Interviewer: The target is the nucleoid-associated protein CLV56_1668 from Propionibacteriales.

Target sequence: MFGDGTEGGMPDMSALLEQAQQMQQQLLAAKEELSHARLTGEAAGGLVKATVSGTGELVAVEIAPAAVDPEDAELLGDMVVAAVRDATERAEVLAAEKLGPFAGGFDGPSDSGPGALGSGGSPFGI

Starting minibinder: HRRALEAIYERFAQQFEQFRENLREFREENGGDGDAEMLEEIEDILKENFRIFFNLFRKMIERDS

Structure prediction before any mutation:
Amino acid sequence: MFGDGTEGGMPDMSALLEQAQQMQQQLLAAKEELSHARLTGEAAGGLVKATVSGTGELVAVEIAPAAVDPEDAELLGDMVVAAVRDATERAEVLAAEKLGPFAGGFDGPSDSGPGALGSGGSPFGI
Amino acid sequence: HRRALEAIYERFAQQFEQFRENLREFREENGGDGDAEMLEEIEDILKENFRIFFNLFRKMIERDS
């Protein structure tokens, strides 16, 4: 509905300010959501698990005693790396889901956004 | 997964640069005096938004390097 009211690229300054502020609120909400999310990856059949936040920060590693070979610490390190990579991949999926709208709205067809997008909202969807 | 996230970042960065260019052109065409404080506020908010977005992506992309 709104109406950028502009013709020839002369935007209403108050509308631009409001759009920028709304985008900021939405970005901060997404950041908060990602910061509180926890994604778990596994390696070694579940014997090593890593948990990362939605922003990819490593939060925890759980190692079952069965995963530990005292004579091969490098193997355990490899298992941890694998678990972290698995968790990170899951976090990247979530981040793409939460941040994708800021990069141009839907990447999908218009039927992916029923009703809300209607007959042609703003190109920036902000 | 990483490729999708990188594409999202590139689009956001392109839109951010386009918006900054539009503001610069607006400022040049209008002389800039009467609205300088509002234009500055808009640009500051946009810089902060880009910073928030970039920091989220940097944490995701650079952690594994």

Every structure and binding effect discussed here comes from computation, not from experiment.

The first mutant is H1S, at the binder's tip, where histidine rests on target V93. What happens?

Designer: It ranks better and becomes the parent sequence. Serine only grazes target E92 and V93, so a small polar residue may simply fit this chain end more easily.

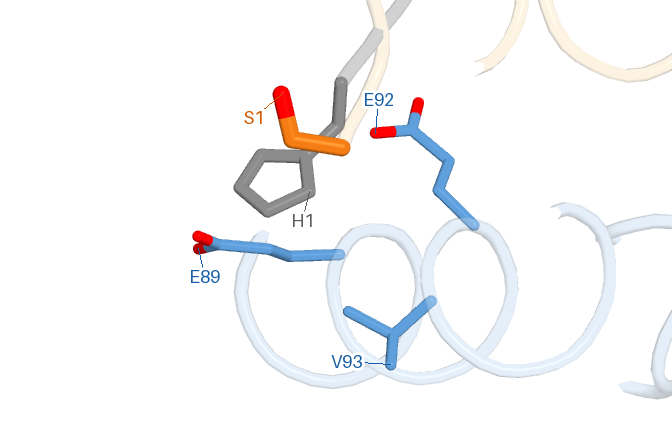
H1S near target E89, E92 and V93, with the old side chain gray, the new one orange and target residues blue. In every panel, a dashed line is a polar contact in that particular model; some don't hold up in repeat predictions, and the text doesn't count them.

Interviewer: What about N22M with F26M? N22 has no stable contact, while F26 lies against target M10 and M13.

Designer: The pair is expected to help and is kept. Both methionines reach target L16, and M26 also covers M13. Flexible nonpolar chains plausibly suit this greasy patch. Binder S1 and R2 also gain packing and a salt bridge, respectively, with target E92.

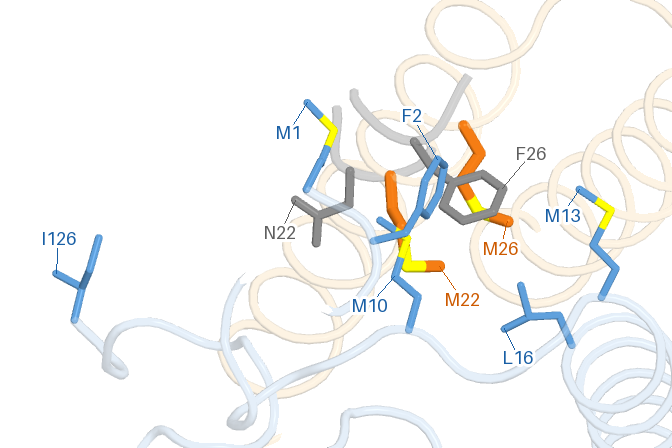
N22M and F26M near target M10, M13 and L16.

Interviewer: And R11Y, E29F and L56M? R11 brushes target A103, E29 has no lasting partner, and L56 meets target K31 and L99.

Designer: That mutant ranks worse and is dropped. Y11 packs against target A103 and G104, F29 finds M10, and M56 keeps leucine's partners. Binder R2 loses its salt bridge, but the cause of the decline is unclear.

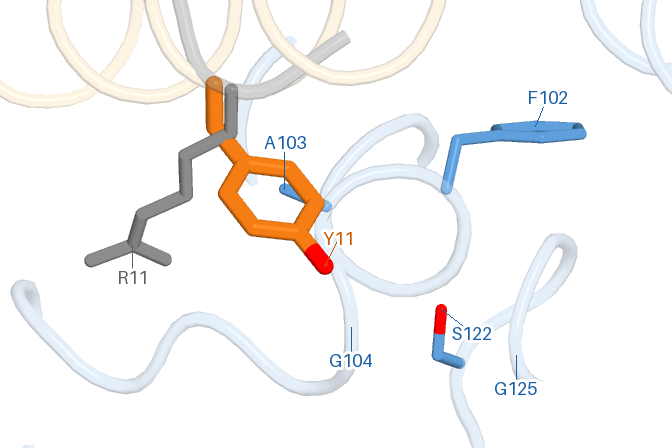
R11Y near target F102, A103 and G104.

Interviewer: Now take S1R, M38L and F53I. S1 hydrogen-bonds to target E92, M38 touches M13, and F53 sits against L27, L99 and F102.

Designer: It comes out far behind in the prediction, so the parent sequence stays. R1 loses the hydrogen bond, L38 still meets target M13, and I53 retains only L27. Isoleucine probably cannot span the space the ring fills, though the other mutations may contribute.

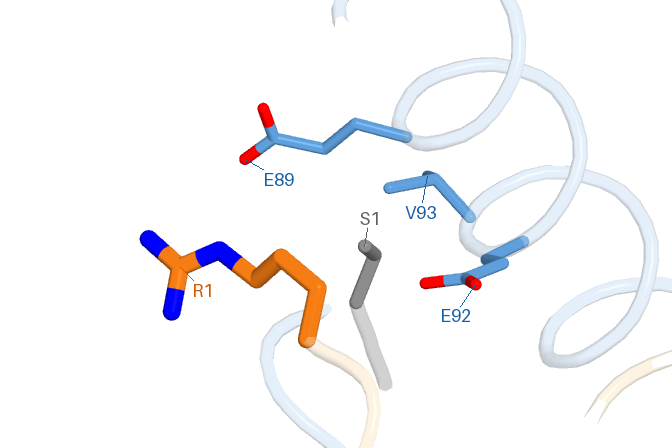
S1R near target E89, E92 and V93.

Interviewer: How do I45V, M60I and R63N fare? I45 contacts target A20, Q21 and Q24, M60 contacts T55 and A95, and R63 leans on G56.

Designer: Together they are computed to be favorable, giving a new parent sequence. V45 lets go of target Q24, I60 keeps the same partners, and N63 hardly reaches G56. Binder Q15 gains a hydrogen bond to the target's A103 backbone. Shorter side chains may let the helices settle better.

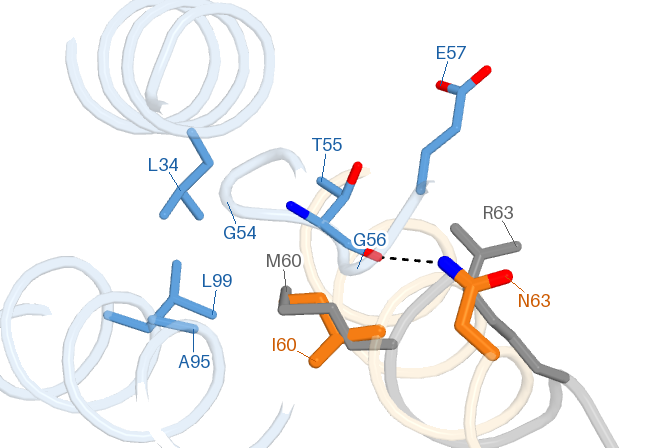
M60I and R63N near target T55, G56 and A95.

Interviewer: E40D and F57Y change two residues without steady target contacts. Any effect?

Designer: The ranking hardly moves, and neither is kept. The replacements also stay clear of the target, which probably explains it.

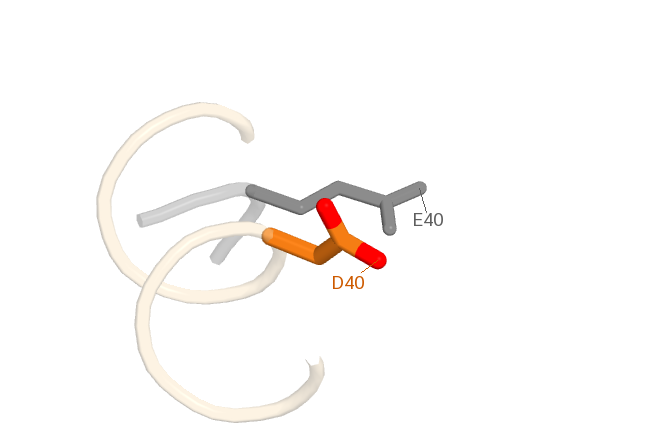
E40D, with no target residue close enough to draw.

Interviewer: Consider S1Y, Q18M, F53I and N63K. S1 skims target E89, E92 and V93, Q18 has no regular partner, F53 contacts L27, L99 and F102, and N63 grazes G56.

Designer: This ranks far worse and is discarded. The prediction cannot place the binder reliably, so there are no new contacts to interpret. F53I is again a suspect, among several.

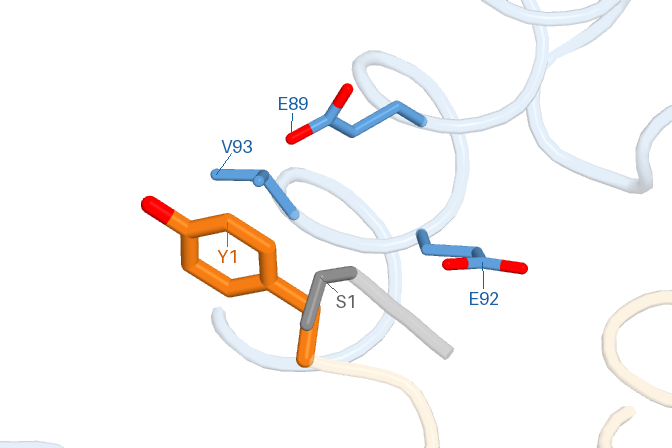
S1Y near target E89, E92 and V93.

Interviewer: What of I8R, F12Y and F53V? I8 lies along target A96, L99, G100 and A103, F12 meets M23 and F102, and F53 has those same partners as before.

Designer: The mutant is expected to be a much weaker binder and is set aside. R8 and Y12 hydrogen-bond to the target backbone at A96 and L99, but R8 stops packing on L99 and G100, Y12 leaves M23, and V53 holds only L27. Binder Q15 loses its hydrogen bond, and D64 nears the like-charged target E92. Polar bonds seem a poor trade for that nonpolar packing.

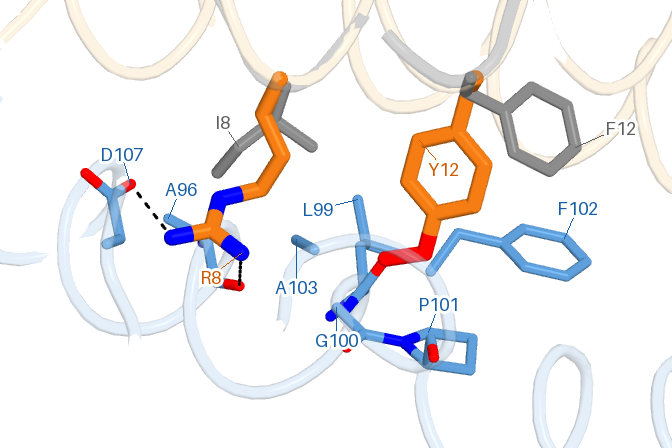
I8R and F12Y near target A96, L99, F102 and A103.

Interviewer: Then R2Y, A4K, Q14R and E41D? R2 has a salt bridge and a backbone hydrogen bond with target E92, A4 brushes A96, Q14 has no firm contact, and E41 rests on L17.

Designer: They come out level, leaving the parent sequence unchanged. Y2 keeps the backbone bond and packs against target E92, K4 reaches A96, R14 stays free, and D41 nearly leaves L17. The salt bridge looks dispensable, unless new packing compensates.

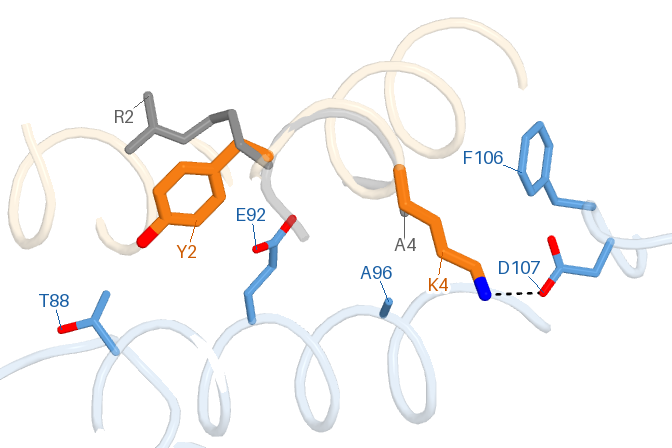
R2Y and A4K near target E92 and A96.

Interviewer: How about L46Y with N49K? L46 just reaches target A20. N49 hydrogen-bonds to the A20 backbone and to Q24, and touches L27.

Designer: The pair is computed to be highly unfavorable and is dropped. No trustworthy binding arrangement emerges. Lysine cannot reproduce the amide's donor and acceptor pattern, and tyrosine may crowd the site, but either could be responsible.

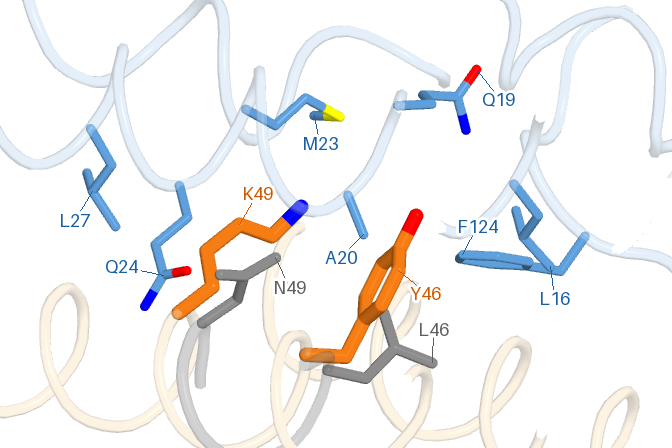
L46Y and N49K near target A20, Q24 and L27.

Interviewer: Next come L5M, I8A, F19Y and L56I. L5 contacts target E92, A95 and A96, I8 spans A96, L99, G100 and A103, F19 meets L16, and L56 meets K31 and L99.

Designer: They rank much worse, and none is retained. M5 trades target E92 for L99, A8 merely brushes A103, Y19 moves from L16 to L117, and I56 keeps its partners. Binder D64 again approaches target E92. Lost coverage at position 8 is a likely contributor, as with arginine.

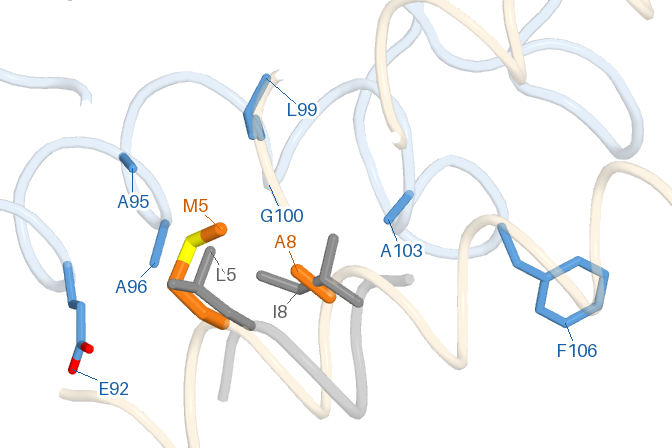
L5M and I8A near target A95, A96, L99 and A103.

Interviewer: And E48Q, F54R, K59E and D64S? E48 grazes target Q24, K59 lies on T55, and F54 and D64 have no steady partners.

Designer: This mutant is expected to be a stronger binder and becomes the parent sequence. Q48, E59 and S64 hydrogen-bond to target Q24, T55 and E92, respectively, while R54 stays unengaged. Those bonds, and removing a negative charge near E92, may explain the gain, though no mutation is isolated.

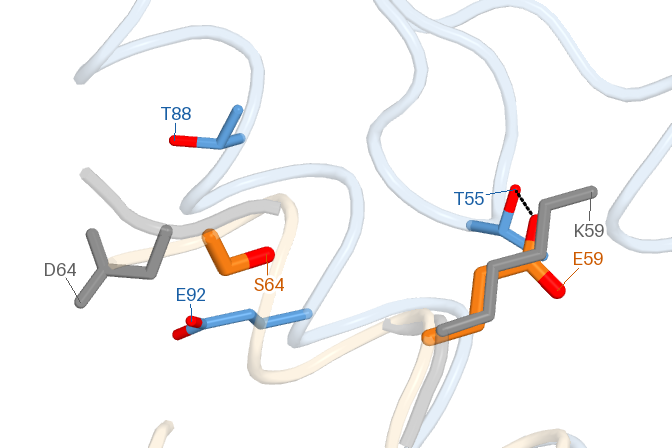
K59E and D64S near target T55 and E92.

Interviewer: What do E41K, R51E and L56T do? E41 touches target L17, R51 has no stable contact, and L56 packs against K31, L34 and L99.

Designer: They rank about the same and are not adopted. K41 and T56 only skim the old partners, and E51 stays free. Binder M38 gains target L17 and I52 gains L27, while M26 loses L16, so small shifts may cancel.

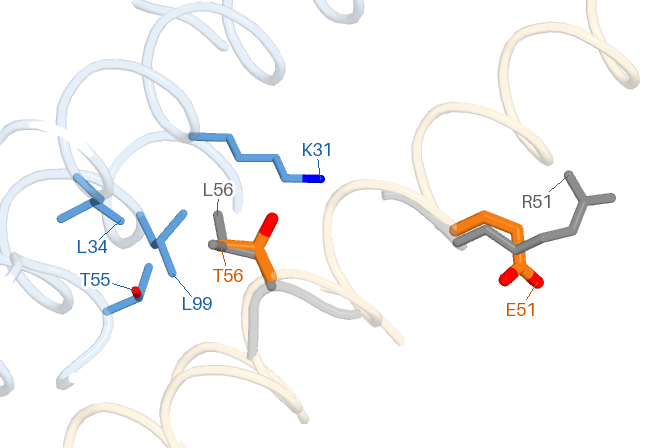
L56T and R51E, with target K31, L34, T55 and L99.

Interviewer: Does F16Y matter? F16 makes no consistent target contact.

Designer: The prediction is essentially unchanged, so phenylalanine stays. Tyrosine reaches target F124, but that loop contact apparently adds little.

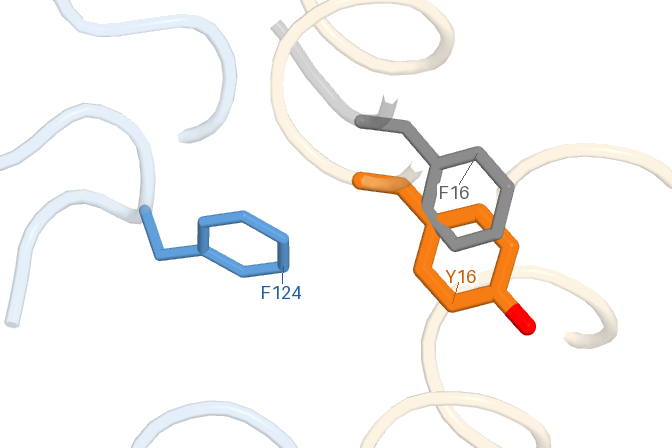
F16Y near target F124.

Interviewer: What about Q15G and L39I? Q15 packs against target A103 and hydrogen-bonds to its backbone, while L39 touches M13.

Designer: They come out even and are not carried forward. G15 loses the bond and grazes target F106 and F124, while I39 keeps M13. Binder R11 picks up target A103 and M26 picks up M10, perhaps offsetting the loss.

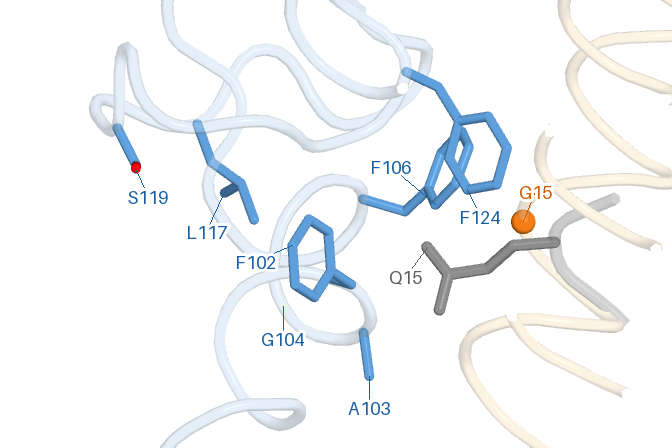
Q15G near target A103, F106 and F124.

Interviewer: And L56T alone, replacing the leucine against target K31, L34 and L99?

Designer: It ranks alongside the parent sequence, which stays. Threonine touches all of them only lightly, suggesting that tight packing here is optional.

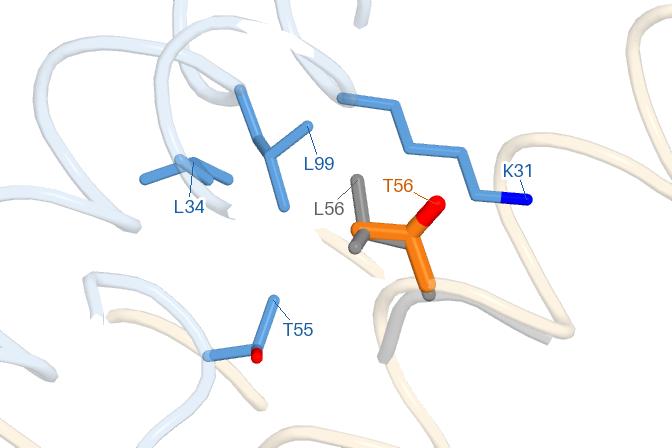
L56T near target K31, L34 and L99.

Interviewer: How does R51E do alone, where arginine has no steady partner?

Designer: It is computed to be neutral and is left out. Glutamate finds no partner either, so the charge here seems unimportant.

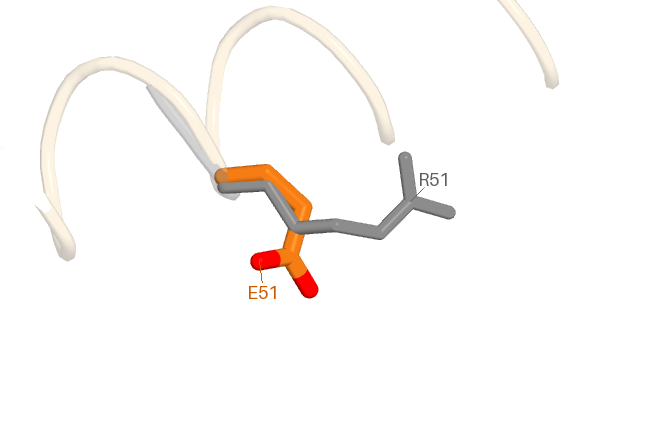
R51E, with no target residue near enough to show.

Interviewer: What if F16Y and R51E are combined? Neither original residue holds a target contact.

Designer: The ranking is much the same, and the parent sequence stands. Y16 meets target F124 and E51 stays free, as each does separately.

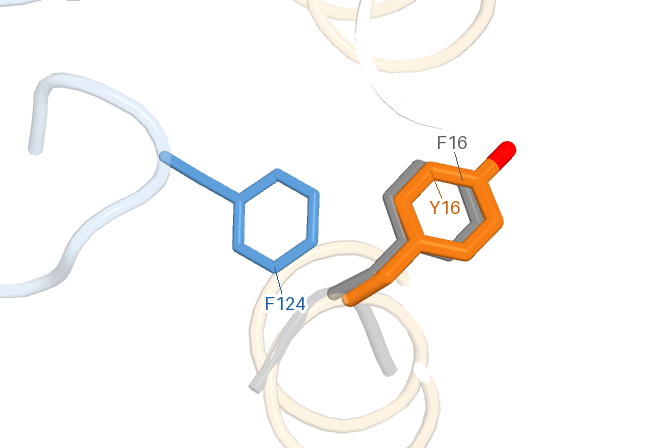
F16Y beside target F124.

Interviewer: Which design is best overall?

Designer: The one carrying H1S, N22M, F26M, I45V, E48Q, F54R, K59E, M60I, R63N and D64S. It ranks far better than the start, with a confidently predicted interface.

Final sequence: SRRALEAIYERFAQQFEQFREMLREMREENGGDGDAEMLEEIEDVLKQNFRIFRNLFREIIENSS

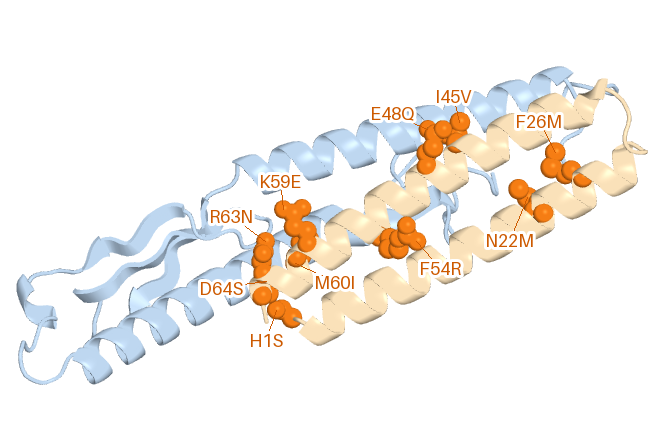
The final complex, with the target pale blue, the binder pale orange and side chains that differ from the start as orange spheres.

Interviewer: So what does this target want from a binder?

Designer: The predictions favor a nonpolar core. Binder L5, I8, F12 and the aromatic F53 cover the patch formed by target M23, L27, A95, A96, L99, F102 and A103. Binder F19, M26, M38, L39 and I42 cover a second patch around target M13, L16 and L17, where methionines at 22 and 26 are favored as a pair.

They also favor well-placed polar groups: binder N49 at the target's A20 backbone and Q24, Q48 at Q24, E59 and N63 at T55, and small serines at 1 and 64 beside E92. Binder positions 16, 51 and 56 tolerate the individual changes tried.

The predictions argue against shrinking F53, making I8 tiny or charged, and combining tyrosine at 46 with lysine at 49. Each warning comes from mutants with several mutations, so blame on any one residue remains an inference.